# Redesigning a nanobody against a STAS domain protein

The target is a STAS domain-containing protein from unclassified Bacteroidota.

Target sequence: MSRTKTITYKGEDIFYMDFSNAKDRQEVSDVMKDSIAYIRNQPLGSVMALTNMENIFFNMDIKDDFQHFIKDNKPYIKTSSLFGLSGLARILFNGLMKITGRDIRSYETMIDAQEFLLKRN

Starting nanobody, numbered sequentially along the chain: QVKLQESGGGLVQPGESLTLSCAVSVRLSKHYRMGWYRQAPGKQREMVASINSKGITYYLDSVKGRFTVSRDNTKNTVKLQMNSLKPEDTAIYYCNALGVINGKRYRYWGQGTQVTVSS

In silico complex, binder last:
Amino acid sequence: MSRTKTITYKGEDIFYMDFSNAKDRQEVSDVMKDSIAYIRNQPLGSVMALTNMENIFFNMDIKDDFQHFIKDNKPYIKTSSLFGLSGLARILFNGLMKITGRDIRSYETMIDAQEFLLKRN
Amino acid sequence: QVKLQESGGGLVQPGESLTLSCAVSVRLSKHYRMGWYRQAPGKQREMVASINSKGITYYLDSVKGRFTVSRDNTKNTVKLQMNSLKPEDTAIYYCNALGVINGKRYRYWGQGTQVTVSS
């Protein structure tokens, strides 16, 4: 199954990025590359993004990769949410939000994250 | 207002090709990304390809290498070349325009054209 795709949820076209269970930097980078192809293809300020972060391996190199990814995608994003962060990854990601100035909300479940995107549409 | 009209659908055998065309009623602007979506019976609509005003493309993984999207600003048309068609490509195909102007989203859909790949 593809790690990136568009999905329809309650009539809205949401771009889904699946980083779940990524075990190393290369797996994370591959998803980022595919995501950039979609995101940078869309009009500025148009993308509703949903990110699955369940069971992701997270270290300082991956944190730095996400910092650049989040910063560079910012002009294209209308609203963004994620789900499945836990433990140290949640702490590191919260730090990324302060550094990048992004407002990516974190939820426990996919459905809660999807509902947030609809409220902000 | 942007009006979109698809053509070129039909019935083909597996492995054959089709070219879908989308006529656009207004001059394409730098704010509009053009896309092709499909919807099979009982499935949700999904994007299969898109092309922005700079010609940068995106493809669904299952169609990469088989489908090619292009736009012709002189003729105000967007095309989807579909090669090596498979039964799972059977769907209604829709042309779509998405633009963001002064922070507001404008999305337009065509009425769709049926593509059927027999088994």
């Amino acid at each position: 199954m593809s790690r990136t795709k568009t999905i329809t949820y309650k009539g809205e076209d949401i771009f889904y990025m699946d980083f779940s269970n990524a075990k190393d930097r290369q797996e994370v980078s591959d998803v980022m590359k595919d995501s950039i192809a979609y995101i940078r293809n869309q009009p500025l300020g148009s993308v509703m993004a949903l990110t699955n972060m369940e069971n992701i391996f997270f270290n300082m190199d991956i944190k730095d990769d996400f910092q650049h990814f989040i910063k560079d995608n910012k002009p294209y994003i209308k609203t963004s949410s994620l789900f499945g962060l836990s433990g140290l990854a949640r702490i590191l990601f919260n730090g990324l939000m302060k550094i990048t100035g992004r407002d990516i909300r974190s939820y426990e479940t996919m459905i809660d994250a999807q509902e947030f995107l609809l409220k902000r549409n | 207002q942007v009006k979109l009209q698809e053509s070129g659908g039909g019935l083909v055998q597996p492995g054959e090709s089709l070219t879908l065309s989308c006529a656009v009623s207004v001059r394409l602007s730098k704010h509009y990304r053009m896309g092709w979506y499909r919807q099979a019976p009982g499935k949700q609509r999904e994007m299969v390809a898109s092309i922005n005003s700079k010609g940068i493309t995106y493809y669904l993984d299952s169609v990469k290498g088989r489908f090619t999207v292009s736009r012709d600003n002189t003729k105000n048309t967007v095309k989807l070349q579909m090669n090596s068609l498979k039964p799972e490509d059977t769907a209604i195909y829709y042309c779509n325009a998405l633009g963001v102007i002064n922070g507001k989203r404008y999305r337009y859909w065509g009425q769709g054209t049926q593509v059927t790949v027999s088994s």

Every structure and effect on binding described here comes from computation, with nothing measured by experiment.

## Variant 1

Leucine takes the place of the nanobody's Tyr58, a CDR2 residue resting on the target's Ala37, Tyr38 and Asn41, and proline that of Val100, which meets the target's Pro43 and Ser46 from CDR3. The predicted binding verdict is strongly unfavorable. No reliable pose emerges, so either replacement could be responsible.

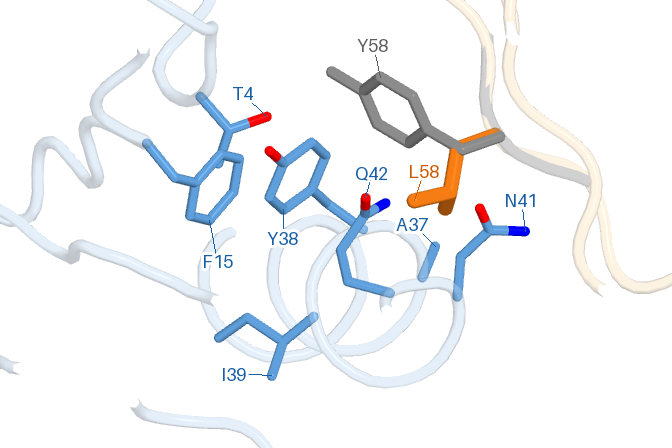
Leucine at 58 near Ala37, Tyr38 and Asn41, overlaid on the earlier pose, with the old side chain gray, the new one orange and target residues blue. In every panel, a dashed line is a polar contact in that particular model; the text goes by what most predictions agree on, which may be fewer bonds.

## Variant 2

This variant has tryptophan in place of Arg33, valine in place of Ile56 and leucine in place of Tyr58. Arg33, in CDR1, hydrogen-bonds to the target's Gln42 and lies against Pro43, while Ile56 bonds through its backbone to the target's Asn41. The modelled complex appears far less stable than the running best. Its pose is uncertain, and the shared loss of Tyr58 raises suspicion.

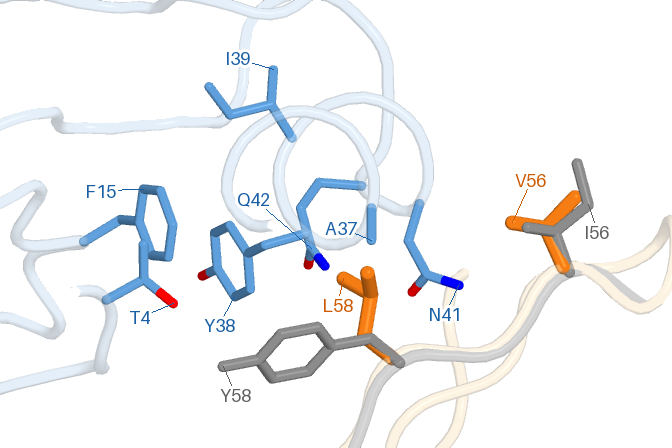
Leucine at 58 and valine at 56, overlaid on the earlier pose near target Tyr38 and Asn41.

## Variant 3

Aspartate replaces Arg33, and leucines replace Tyr58 and Val100, altering contacts along the target from Ala37 to Ser46. This variant is predicted to bind much less strongly than the running best. It finds no dependable placement. Leucine may cover the target helix less well than tyrosine's broad ring, though the charge reversal at 33 could also matter.

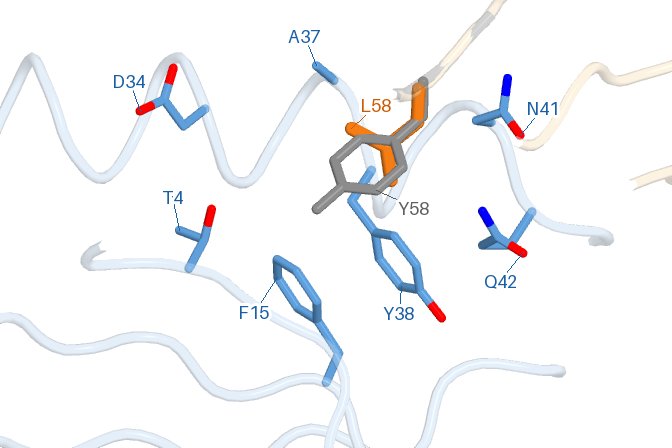
Leucine at 58, overlaid on the earlier pose beside target Ala37, Tyr38 and Asn41.

## Variant 4

Lysine stands in place of Arg33, asparagine in place of Ser50, and serine in place of Arg105. Ser50 in CDR2 hydrogen-bonds to the target's Asn41, and Arg105 in CDR3 forms a salt bridge with its Glu12. On this prediction, binding would be much weaker. The pose is unresolved, so retaining Tyr58 and a positive charge at 33 seems insufficient.

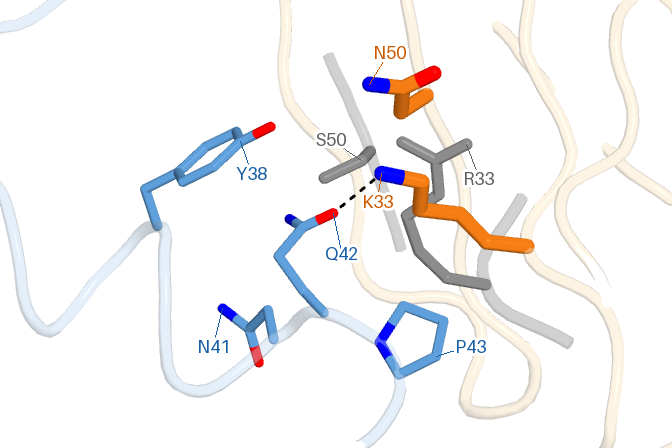
Lysine at 33 and asparagine at 50, with target Asn41, Gln42 and Pro43.

## Variant 5

Valine replaces Tyr58 at the target helix, and serine replaces Arg105 opposite the target's Glu12. The computed verdict on binding is strongly unfavorable. No convincing complex forms, plausibly because valine is too short to span the surface tyrosine covers, although the salt bridge is removed too.

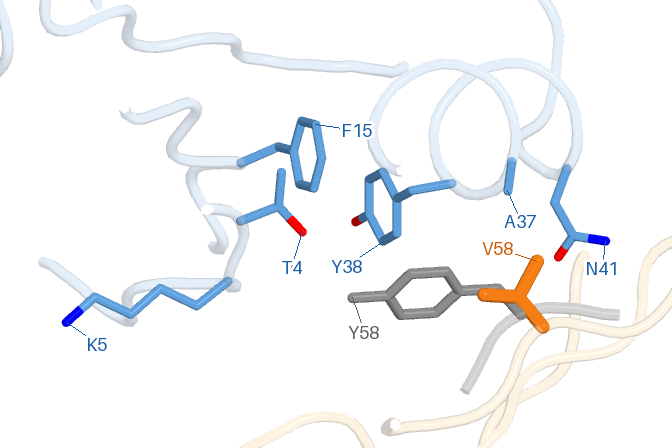
Valine at 58, with target Ala37, Tyr38 and Asn41.

## Variant 6

Serine replaces Arg33, the partner of the target's Gln42, and valine again replaces Tyr58. Glutamine takes the place of Ile51, which only grazes the target's Asn41. Carrying these, the predicted complex looks far less stable than the running best. Without a trustworthy pose, their effects cannot be separated.

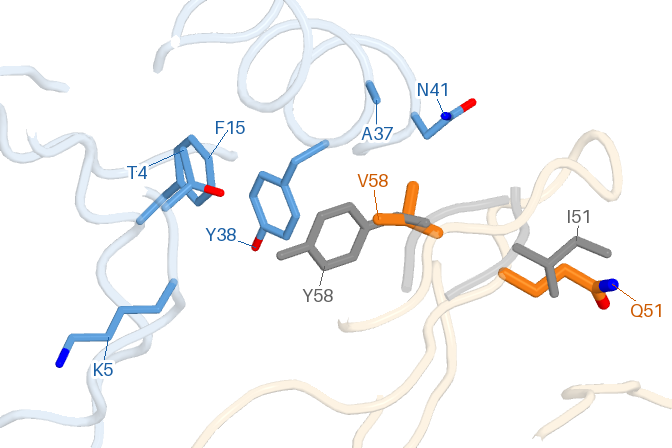
Valine at 58 and glutamine at 51, near target Tyr38 and Asn41.

## Variant 7

Leucine replaces Ser50, which bonds to the target's Asn41, and tyrosine replaces Val100, beside the target's Pro43 and Ser46. In the model, this variant seems to bind less strongly than the running best.

Leu50 now leans on the target's Tyr38, and Tyr100 on its Leu44 and Gly45. The bond from position 50 to Asn41 is gone, as are those from framework Gln44 and Met47 to the target's Thr8 and Thr6. The bulkier side chains may gain packing by shifting the nanobody away from its polar partners.

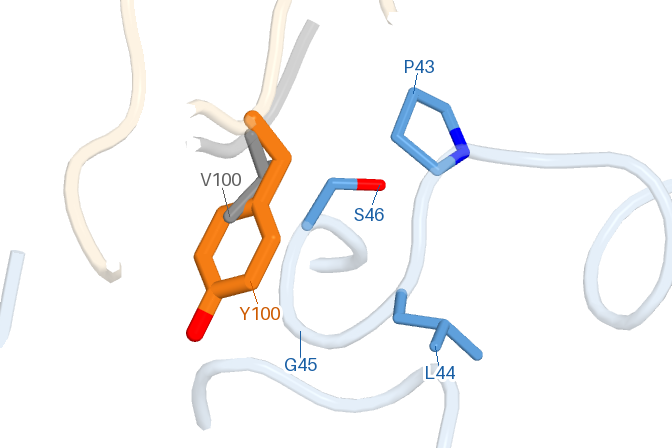
Tyrosine at 100, with target Pro43, Leu44, Gly45 and Ser46.

## Variant 8

Lysine replaces Ser50, threonine replaces Ile56 and glycine replaces Tyr58, all CDR2 residues that contact the target's Asn41. These replacements are expected to make binding much weaker. No clear pose results. Glycine offers no side chain to pack, and lysine may be too long for serine's spot.

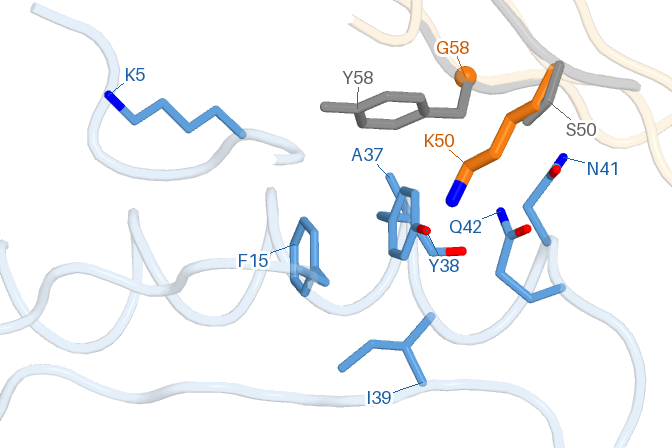
Glycine at 58 and lysine at 50, overlaid on the earlier pose near target Tyr38 and Asn41.

## Variant 9

Valine goes in place of Ile56, whose backbone bonds to the target's Asn41, and serine in place of Arg105, the partner of its Glu12. The predicted binding verdict is neutral, and the starting design remains the running best.

Val56 only brushes Asn41, and Ser105 makes no lasting contact. The salt bridge therefore looks dispensable here, which points toward position 58 in variant 5, and toward 33 or 50 in variant 4.

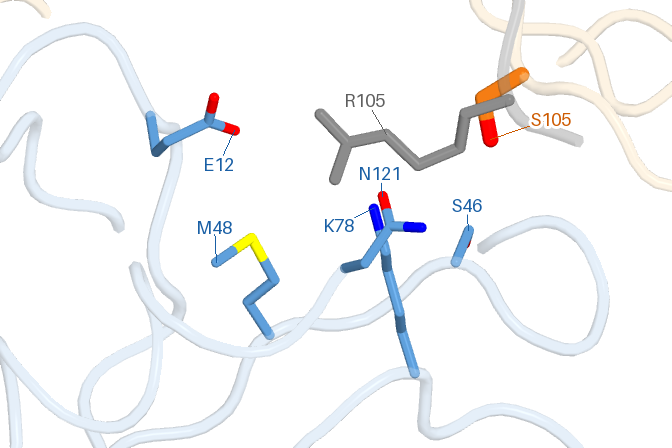
Serine at 105, with target Glu12, Ser46 and Lys78.

## Variant 10

Serine replaces Arg33, next to the target's Gln42 and Pro43, and arginine replaces Tyr58 on the target helix. The computed complex appears far less stable than the running best. Its arrangement is unclear. Arginine may lack the flat aromatic face this patch prefers, but position 33 changes as well.

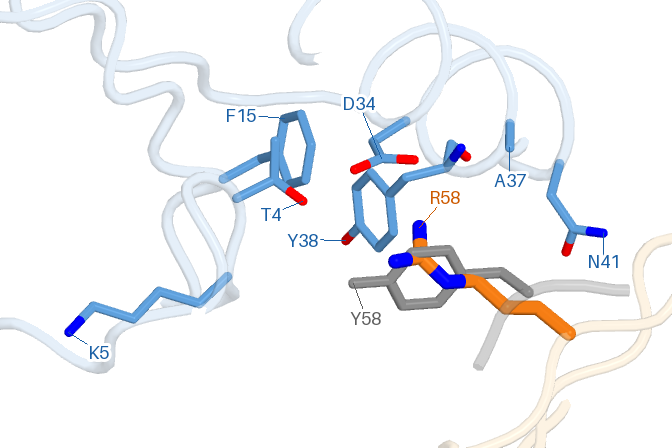
Arginine at 58, with target Asp34, Ala37, Tyr38 and Asn41.

## Variant 11

Asparagine replaces His31, a CDR1 residue at the fringe of the target's Pro43, and serine replaces Ile56, next to its Asn41. This variant is predicted to bind more strongly and becomes the running best, so both replacements carry forward.

Asn31 stays marginal, and Ser56 keeps the backbone bond to Asn41. Elsewhere, Arg105 gains contacts with the target's Ser46 and Met48, and CDR3's Arg107 packs against Asp13, while Val100 leaves Pro43. A small repositioning may be responsible, since contacts at the replaced sites do not explain the gain.

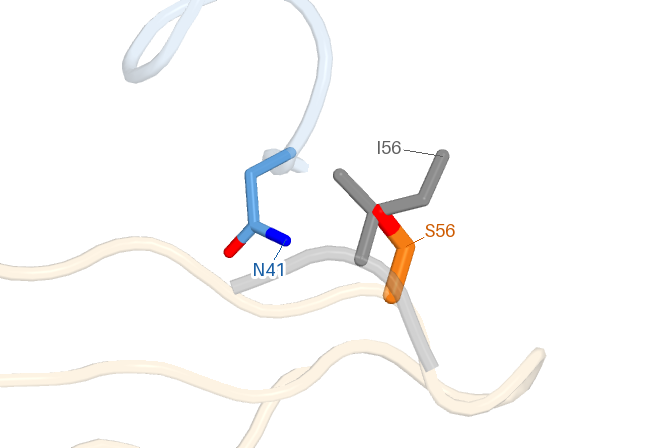
Serine at 56 beside target Asn41.

## Variant 12

Glycine replaces Arg105, which now reaches the target's Glu12, Ser46, Met48, Lys78 and Asn121. Proline replaces Arg107, which bonds to the target's Gly11 backbone and pairs with Asp13. On this prediction, binding would be much weaker. No pose is reliable. Losing both charges opposite an acidic strand may hurt, as may flexible glycine and rigid proline reshaping CDR3.

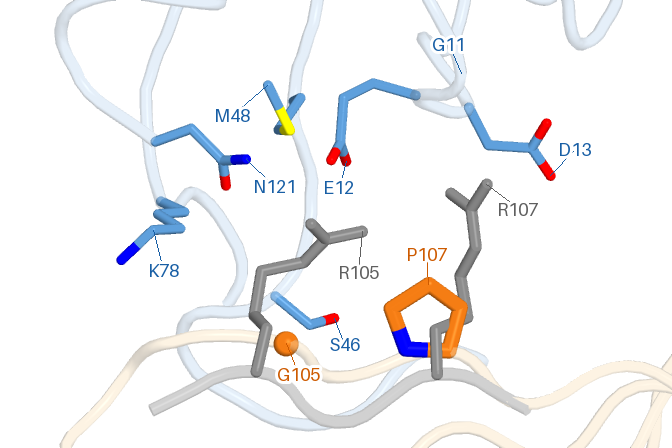
Glycine at 105 and proline at 107, overlaid on the earlier pose near target Glu12 and Asp13.

## Variant 13

Glutamine replaces Arg33, which contacts the target's Gln42 and Pro43, and serine replaces Ile51, at the edge of its Asn41. The modelled verdict on binding is unfavorable.

Gln33 keeps arginine's contacts and Ser51 remains peripheral, so the local contacts give no explanation. Farther off, Arg105 loses its bond to the target's Asn121 and Arg107 its packing on Asp13. Removing the inward-facing isoleucine might disturb CDR2's support.

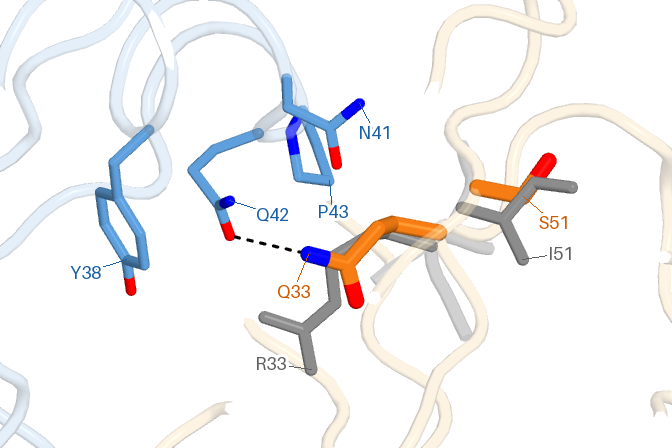
Glutamine at 33 and serine at 51, with target Asn41, Gln42 and Pro43.

## Variant 14

Histidine replaces Tyr32, which has no persistent target contact, and isoleucine returns in place of Ser56, beside the target's Asn41. Glycine replaces Leu98, a CDR3 residue lying against the target's Pro43. The predicted complex appears far less stable than the running best.

His32 and Gly98 hardly reach Pro43, although Asn31 now engages it and the target's Leu44. Ile56 retains the backbone bond. Losing leucine's nonpolar cover over proline is a likely cost, alongside reversing part of variant 11.

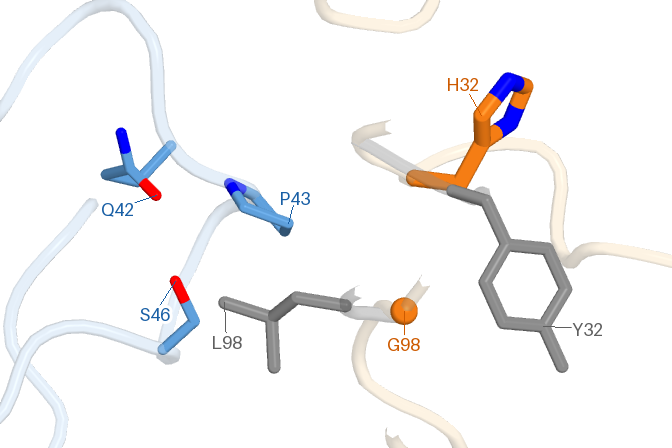
Glycine at 98 and histidine at 32, with target Gln42, Pro43 and Ser46.

## Variant 15

Valine replaces Met34 in CDR1 and aspartate replaces Asn102 in CDR3, both sites without stable target contacts. Asparagine replaces Arg107, the partner of the target's Gly11 and Asp13. The model suggests stronger binding, making this the running best with all three replacements retained.

None of the new residues holds on to the target. Instead, framework Arg45 bonds to the Gly11 backbone and pairs with Asp13, while Val100 regains Pro43. Arg45 seems to inherit Arg107's role, though no single replacement can be credited.

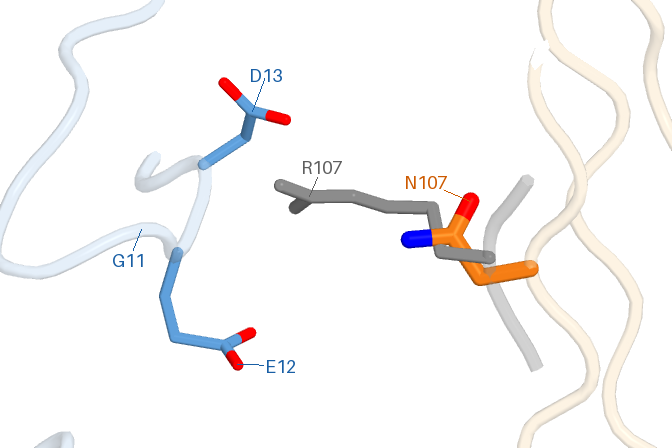
Asparagine at 107, with target Gly11, Glu12 and Asp13.

## Variant 16

Isoleucine replaces Ser50, which bonds to the target's Asn41, and asparagine replaces Arg105, which pairs with its Glu12. Binding is predicted to be much weaker. The pose is undetermined. Isoleucine cannot supply serine's side-chain hydrogen bond, and Arg105 may matter more with Arg107 gone.

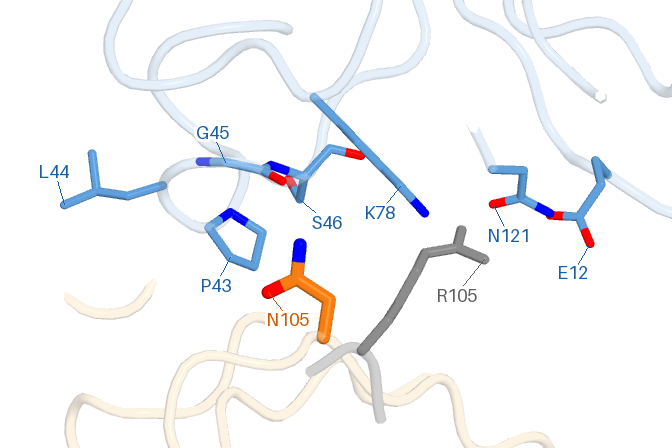
Asparagine at 105, overlaid on the earlier pose near target Glu12, Ser46 and Lys78.

## Variant 17

Lysine replaces Tyr58 on the target helix, valine replaces Leu98 against the target's Pro43, and glutamine replaces Arg105 opposite its Glu12. The computed binding verdict is strongly unfavorable. No credible pose appears, as with every variant lacking Tyr58, though the other replacements may contribute.

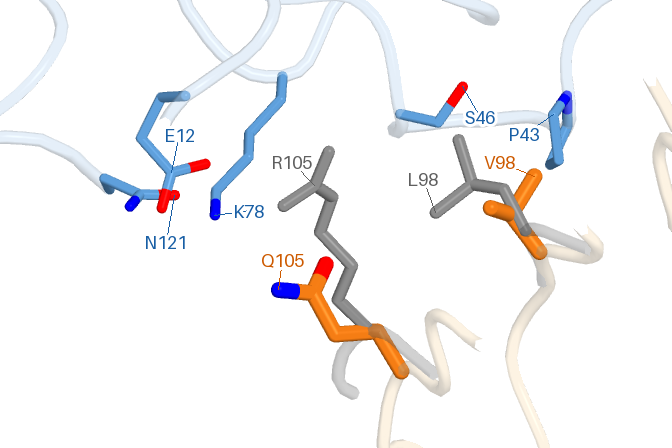
Glutamine at 105 and valine at 98, overlaid on the earlier pose near target Glu12 and Pro43.

## What the target wants from a binder

The best design overall is variant 15, carrying Asn31, Val34, Ser56, Asp102 and Asn107. It is predicted to bind far better than the starting nanobody, with moderate confidence in the modelled interface.

Final sequence: QVKLQESGGGLVQPGESLTLSCAVSVRLSKNYRVGWYRQAPGKQREMVASINSKGSTYYLDSVKGRFTVSRDNTKNTVKLQMNSLKPEDTAIYYCNALGVIDGKRYNYWGQGTQVTVSS

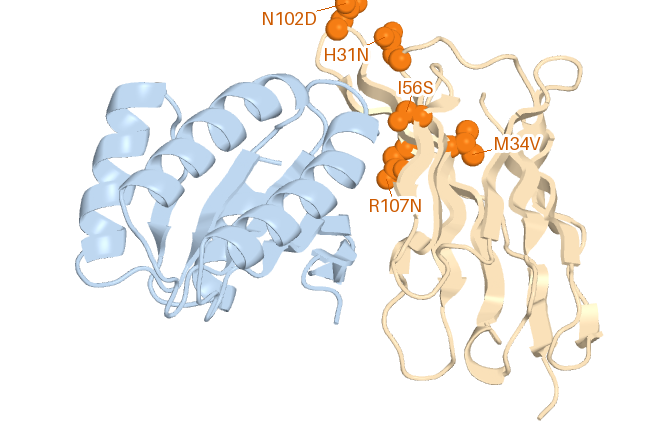
The final complex, with the target pale blue, the nanobody pale orange and side chains that differ from the start as orange spheres.

At the target helix, the predictions favor tyrosine at binder position 58, covering Ala37, Tyr38 and Asn41. They also favor a small hydroxyl side chain at 50 bonding to Asn41, and a backbone bond from 56, where serine fits. The target loop around Gln42 and Pro43 suits arginine at 33, with nonpolar Leu98 and Val100 alongside.

The target's acidic Glu12 and Asp13 are met by the binder's Arg105 and Arg45, although serine at 105 is tolerated in one setting and Arg107 need not stay. Framework Gln44 and Met47 add hydrogen bonds to the target strand at Thr8 and Thr6.

The predictions argue against replacing Tyr58 or Arg33, enlarging Ser50, shrinking Leu98, or putting glycine and proline at 105 and 107. Every variant combines replacements, so each of these preferences remains an inference.